A proline, set in a short helix beside a leucine, gave this site its most distinctive feature. The target was a nucleoside phosphorylase from Arcobacteraceae, possibly a single domain of it, and the binder was a helical minibinder of 79 residues. Every structure and effect described here came from computer prediction, and none was confirmed by experiment.

Target sequence: MSNKTLIHSALLCECQCLIDFFKLKQDKSCSAFKLYHNETIVLVVSGIGKENTINALRFAFEHFAIKKAINIGIAGCKDEAIKIGTLFCTNKQIENLHFTTLTTIDKPLDKKDNLKTTLVDMEAFYFEEYCKQYCENITVLKVVSDYLDTNIPKKSFIIDLIRKSFNQWKNLI

Starting binder: EEEEDSDEDDEELAEALEGFFGKDELESFDPESEESVKIFRSYFRRFMLLLFEDVDDDEKIEEIHEKARAIYEKLISKQ

Co-folded model of the target and the binder:
Amino acid sequence: MSNKTLIHSALLCECQCLIDFFKLKQDKSCSAFKLYHNETIVLVVSGIGKENTINALRFAFEHFAIKKAINIGIAGCKDEAIKIGTLFCTNKQIENLHFTTLTTIDKPLDKKDNLKTTLVDMEAFYFEEYCKQYCENITVLKVVSDYLDTNIPKKSFIIDLIRKSFNQWKNLI
Amino acid sequence: EEEEDSDEDDEELAEALEGFFGKDELESFDPESEESVKIFRSYFRRFMLLLFEDVDDDEKIEEIHEKARAIYEKLISKQ
Repeated sequence: MSNKTLIHSALLCECQCLIDFFKLKQDKSCSAFKLYHNETIVLVVSGIGKENTINALRFAFEHFAIKKAINIGIAGCKDEAIKIGTLFCTNKQIENLHFTTLTTIDKPLDKKDNLKTTLVDMEAFYFEEYCKQYCENITVLKVVSDYLDTNIPKKSFIIDLIRKSFNQWKNLI
Repeated sequence: EEEEDSDEDDEELAEALEGFFGKDELESFDPESEESVKIFRSYFRRFMLLLFEDVDDDEKIEEIHEKARAIYEKLISKQ
């Protein structure tokens, strides 16, 4: 049996299009977070932050054979010259994908994570640190959703942002 | 009593916001630090996205968002 690709998102709207496209089936035996899979993909919707991220990833690596891991989600952006919807890989350079730097914050009082980077999220660092213990092919993908204000995009807008990015990275699955 | 209903809903939302941020984190807010302001705004946005995960009514979402933003601004101004 071939190993699976793990896909991690914090929020359902960040990965709804993947569930639809790959016809993933929800595994309702998991109550702590949302879990979807098919023959080749395991997708976890962890919730926000360090603890939720690690709990969902631990479960995935304990119950499935994982050959590579992808984090996909939205991020806030300090540079307003960068268009909303722009896709970046933040942990390595990949041909034909933009690269930039990312700070992950778990709590607002994380003094170690100054905002020196272009992007901000709440999960990517913990995704990388956990997954690197168990697999080598790890990719962090972020779509710019906002410029760090208090305005809230609709769920449908976020779903659309991720959907429009998908052709740029779907071959990594 | 109409006042009590409005105050009760706002109090529940405020408690949820406070729980999401954490008391020590709220006390750490620095309005003169761009980093602090941007970090707190990022958390507020993520809280709202979580709150609306199972809500499809745009008018209800906007109503709650307005209330939550007002409560958020009040919470961080007290620190």

The binder laid its third helix across the site, from that proline, the target's P108, past the target's acidic D146 and D149 to its hydrophobic L11 and I48. Substitutions were always made in the binder, and each mutant was compared with the baseline, the best design up to that point.

The first mutant combined F21M, in helix 1, with M48S, in helix 3. F21 had rested on the target's P108, and M48 on its I152. Carrying both, the binder was predicted to interact far more weakly than the baseline. No reliable pose emerged, so any explanation is tentative, but serine would offer little hydrophobic cover to I152.

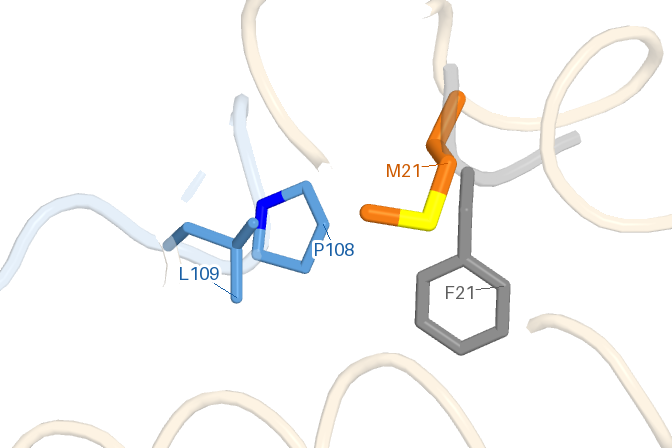
F21M near the target's P108 and L109, with the old side chain gray, the new one orange and target residues blue. Dashes in these pictures mark polar contacts in a single prediction; only those that persist from model to model count as bonds in the text.

Next came S28I and R46Q. S28, in helix 2, had touched the target's L109, while R46 lay against its M122 and formed a salt bridge with its E123. The prediction flagged little change in affinity, and the baseline stayed. I28 met the target's K111 instead, and Q46 kept M122 without the salt bridge, which therefore seemed dispensable in this pairing.

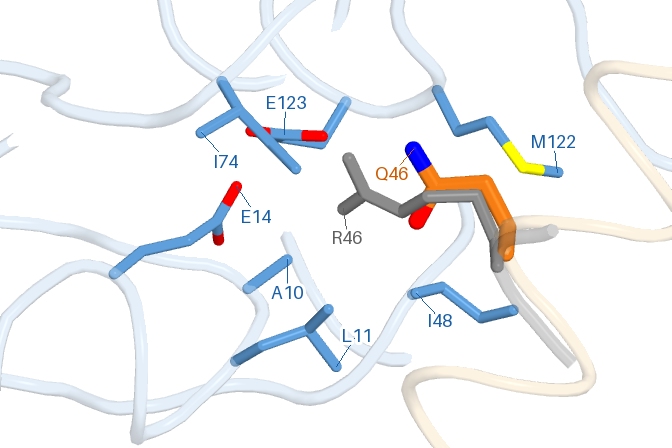
R46Q among the target's L11, E14, I48, M122 and E123.

E25W and Y43L both altered residues facing the target's proline. E25 had lain along target residues K107 to L109, and Y43 had hydrogen-bonded to the backbone from I105 to K107 while contacting P108 and M122. Relative to the baseline, this was a predicted equivalent binder, and it was not kept. W25 retained K107 and P108. L43 gave up the hydrogen bonds but kept most of the packing, suggesting that hydrophobic contact could suffice there.

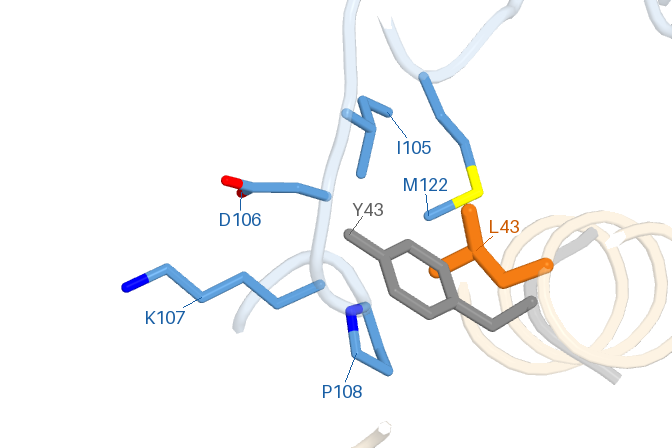
Y43L beside the target's I105 to P108 and M122.

F20D was paired with R41K. F20 had grazed the target's I48 and M122, and R41 had lain over its L148, D149 and T150. As a result of the pair, predicted affinity was lost. The model could not place the binder with confidence, though a carboxylate at position 20 would plausibly suit its hydrophobic neighbours poorly.

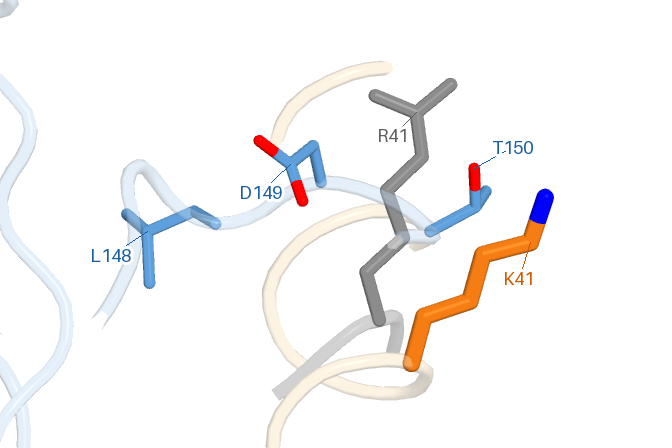
R41K beside the target's L148, D149 and T150.

F44L and D58Q changed a ring resting on the target's T150 and a helix 4 aspartate paired with its K154. With these, the modelled interaction was weaker than the baseline's. The pose was uncertain, leaving open whether the smaller side chain or the missing charge mattered.

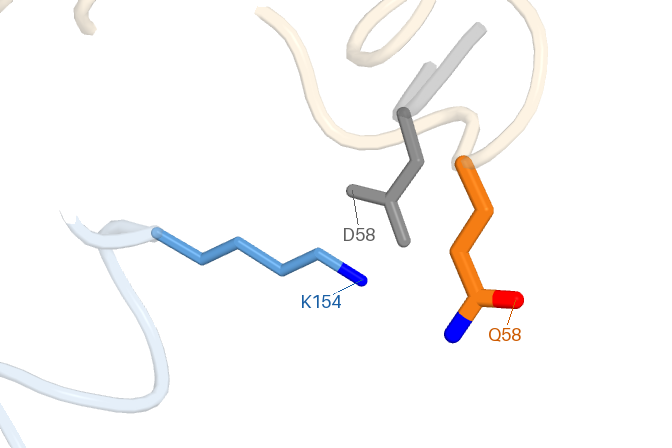
D58Q near the target's K154, with the mutant overlaid on the earlier design's pose.

In the next mutant, L49I accompanied R69N. L49 had nestled against the target's L11 and I158, and R69, in helix 4, had hydrogen-bonded to its T150 and N151. The prediction pointed to a loss of affinity, again without a trustworthy pose. Isoleucine branches closer to the backbone and asparagine has a short reach, so either might have fitted less well.

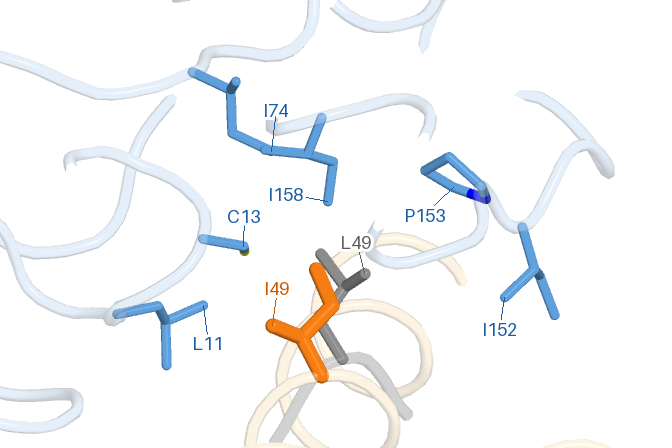
L49I among the target's L11, I74, I152 and I158.

R41A and R69K then replaced both arginines along the target's loop from L148 to N151. This made a better predicted binder, which became the baseline. A41 touched only the target's D149, and K69 scarcely reached the loop. Elsewhere, the binder's F20 settled on the target's I48, and its E35 and R46 gained hydrogen bonds to target backbone. Less bulk may have let the binder seat differently, but neither substitution was tested alone.

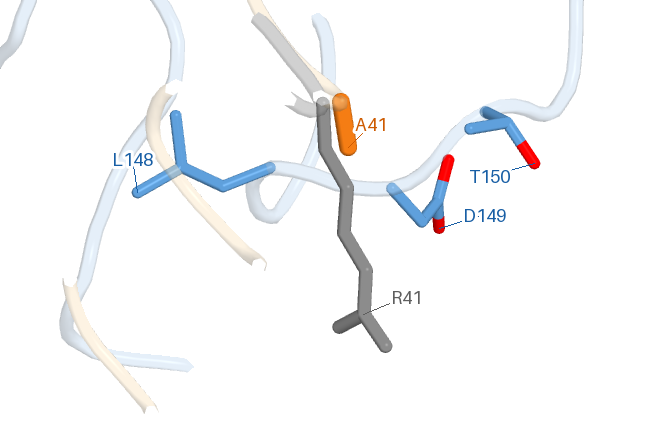
R41A beside the target's L148, D149 and T150.

E25G and F44L followed, at residues that had covered the target's K107 to L109 and its T150, respectively. Predicted affinity fell steeply. G25 only brushed the target's L109, and L44 hardly reached its I152. Packing thus thinned in separate places, and glycine may also have loosened helix 2.

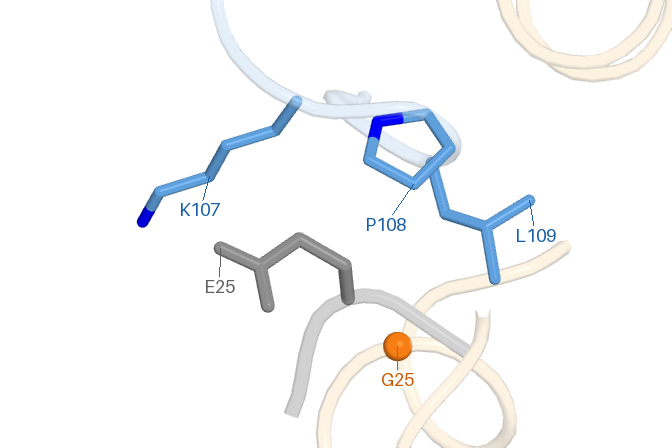
E25G facing the target's K107, P108 and L109.

E35D was then combined with Y43L. E35 had hydrogen-bonded to the backbone of the target's N114 and L115, and Y43 to that of its D106. Carrying this pair, the binder formed a far stronger predicted interaction, and it became the baseline. D35 made a salt bridge with the target's K78 while holding on to L115, and L43 sat against its I105, P108 and M122. The binder's F44 also gained the target's I152, although D58 lost its salt bridge. Y43L had changed little alongside E25W, which hints at a role for D35, but the backgrounds differed.

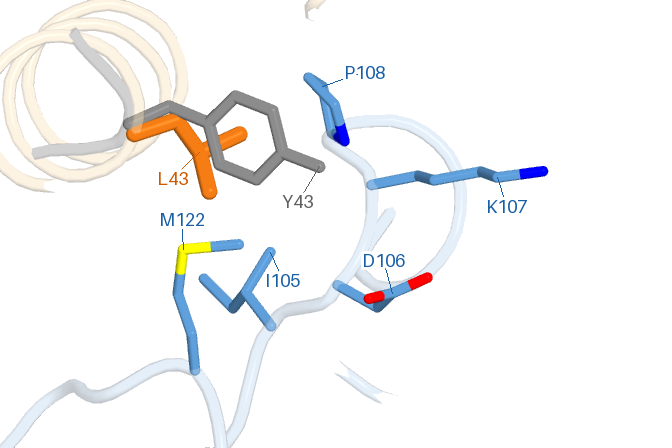
Y43L with the target's I105 to P108 and M122.

The next substitutions were F47A and E53Q. F47 had skimmed the target's I48. E53, in the loop after helix 3, had a salt bridge with the target's K34 and hydrogen bonds to its L12 and K155. The model flagged a probable drop in affinity. Q53 kept the hydrogen bonds but lost the salt bridge, a plausible cause, though removing the ring of F47 could also have disturbed the binder's own packing.

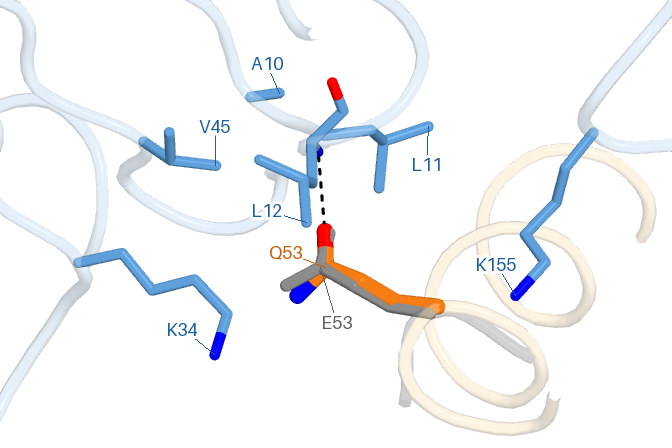
E53Q near the target's L12, K34 and K155.

K38S and D54Q altered a lysine lying on the target's L148 and another acid paired with its K34. Against the baseline, the mutant was computed to bind about equally well, and it was set aside. S38 still touched L148, while Q54 had no lasting contact. The binder's E53 remained available to K34, perhaps making the neighbouring acid redundant.

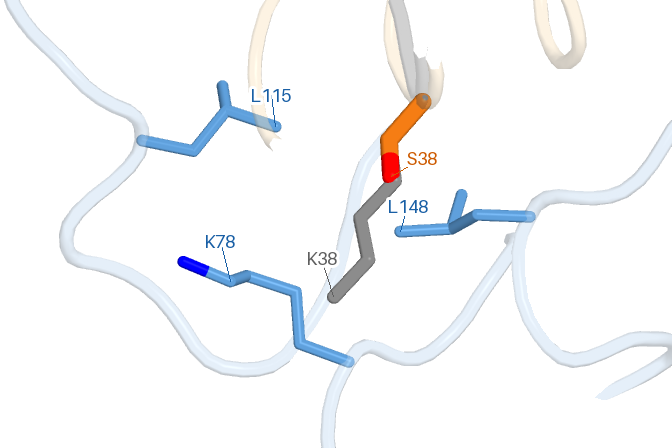
K38S near the target's K78, L115 and L148.

K38Q came with F52T. K38 had rested on the target's L148, while F52 had contacted its I152 and bonded through the backbone to its K155. As a result of these substitutions, predicted affinity was gained, and the mutant became the baseline. Q38 kept L148 and added a hydrogen bond to the target's K78. T52 lost I152 but retained the backbone bond. Glutamine may suit K78 by both reaching it and lacking a like charge, whereas serine had made no such bond, but F52T could share the credit.

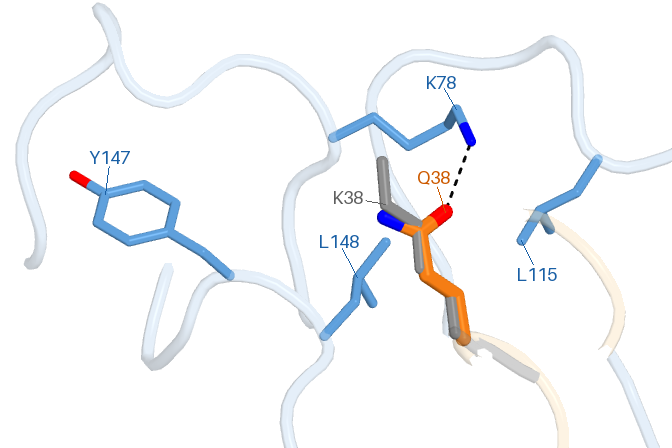
K38Q near the target's K78, L115, Y147 and L148.

F21L was next paired with E25G. By now F21 had no consistent target contact, while E25 lay along the target's K107 to L109 and hydrogen-bonded to the L109 backbone. The predicted interaction matched that of the baseline, which was retained. Both new residues merely brushed the target's P108. This tolerance suggested that F44L, more than E25G, lay behind their earlier steep loss, although the baseline had since changed.

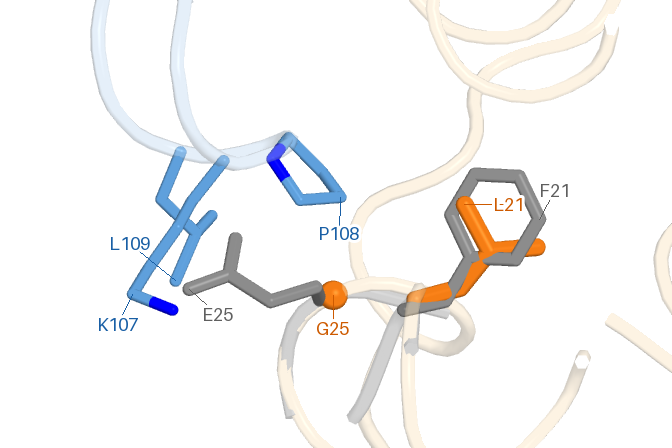
E25G and F21L near the target's K107, P108 and L109.

R45D and L50M both fell in helix 3. R45 had formed a salt bridge with the target's D146, hydrogen-bonded to its D149 backbone and lain along its N151 to P153. L50 had covered the target's L11 and I48. The prediction flagged a loss of affinity. D45 put a negative charge close to D146 and D149, making repulsion a likely reason, while M50 kept I48 but lost L11.

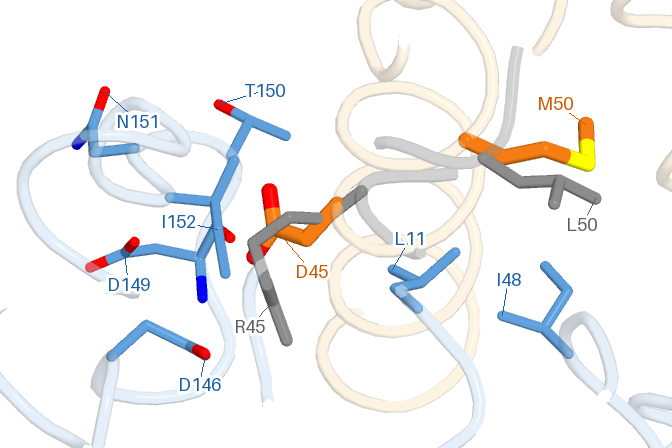
R45D and L50M with the target's L11, I48, D146, D149 and I152.

F21L returned with L50Q, changing a ring without a regular target partner and the leucine on the target's L11 and I48. Relative to the baseline, this made an equivalent predicted binder, and it was not adopted. L21 again grazed the target's P108. Q50 kept both of leucine's contacts and hydrogen-bonded to the I48 backbone, which may have offset its polarity.

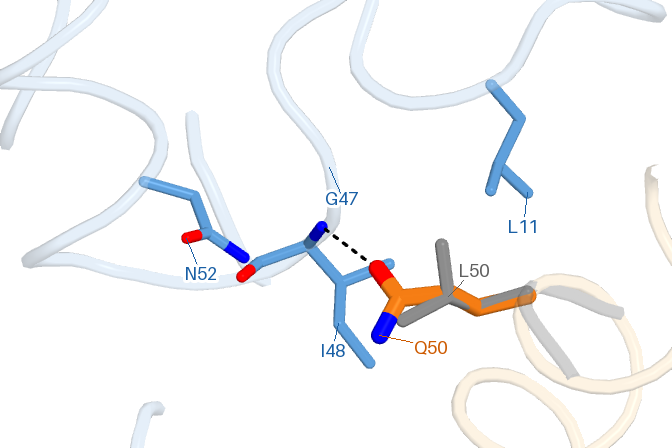
L50Q beside the target's L11, G47 and I48.

E3S, in helix 1, and E63N, in helix 4, replaced glutamates that had no persistent contact with the target. Predicted affinity was neither gained nor lost, and the baseline stood. The new residues also stayed clear of the target, which probably explains the indifference.

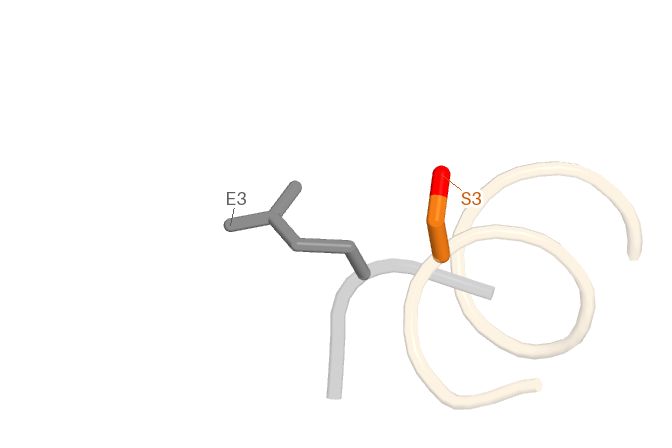
E3S, with no target residue near enough to be drawn.

E25L and F44N changed the glutamate along the target's K107 to L109 and the phenylalanine now spanning its T150 and I152. Carrying them, the binder had a weaker modelled interaction than the baseline. L25 kept only K107, and N44 made just a glancing contact with I152. Every mutant lacking F44 had fared worse, while position 25 had tolerated tryptophan and, once, glycine, so the lost ring was the likelier cause.

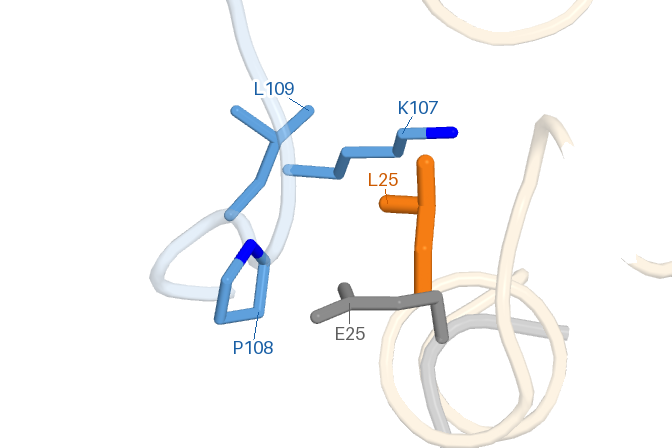
E25L facing the target's K107, P108 and L109.

The best design overall was the baseline established by K38Q and F52T, which also carried R41A, R69K, E35D and Y43L. It was predicted to bind far better than the starting design, with a confidently modelled interface.

Final binder: EEEEDSDEDDEELAEALEGFFGKDELESFDPESEDSVQIFASLFRRFMLLLTEDVDDDEKIEEIHEKAKAIYEKLISKQ

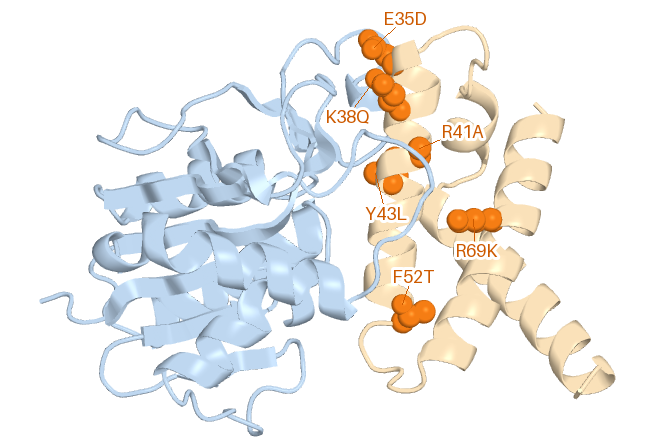
The whole final complex, with the target pale blue, the binder pale orange and side chains that differ from the start as orange spheres.

Taken together, the predictions favored a binder whose third helix carried most of the interface, though paired substitutions leave each single preference an inference. They favored hydrophobic cover from the binder's I39, F40 and L43 around the target's P108, from F44 and M48 on its I152, and from L49 against its L11 and I158. Position 50 accepted leucine or glutamine. Among polar side chains, they favored aspartate at 35 and glutamine at 38 for the target's K78, arginine at 45 for its D146, and glutamate at 53 for its K34. Alanine at 41, lysine at 69 and threonine at 52 fitted this arrangement, while positions 3 and 63 appeared free to vary. The predictions argued against an acid at 45 or 20, against shrinking F44 or M48, and against neutralizing E53.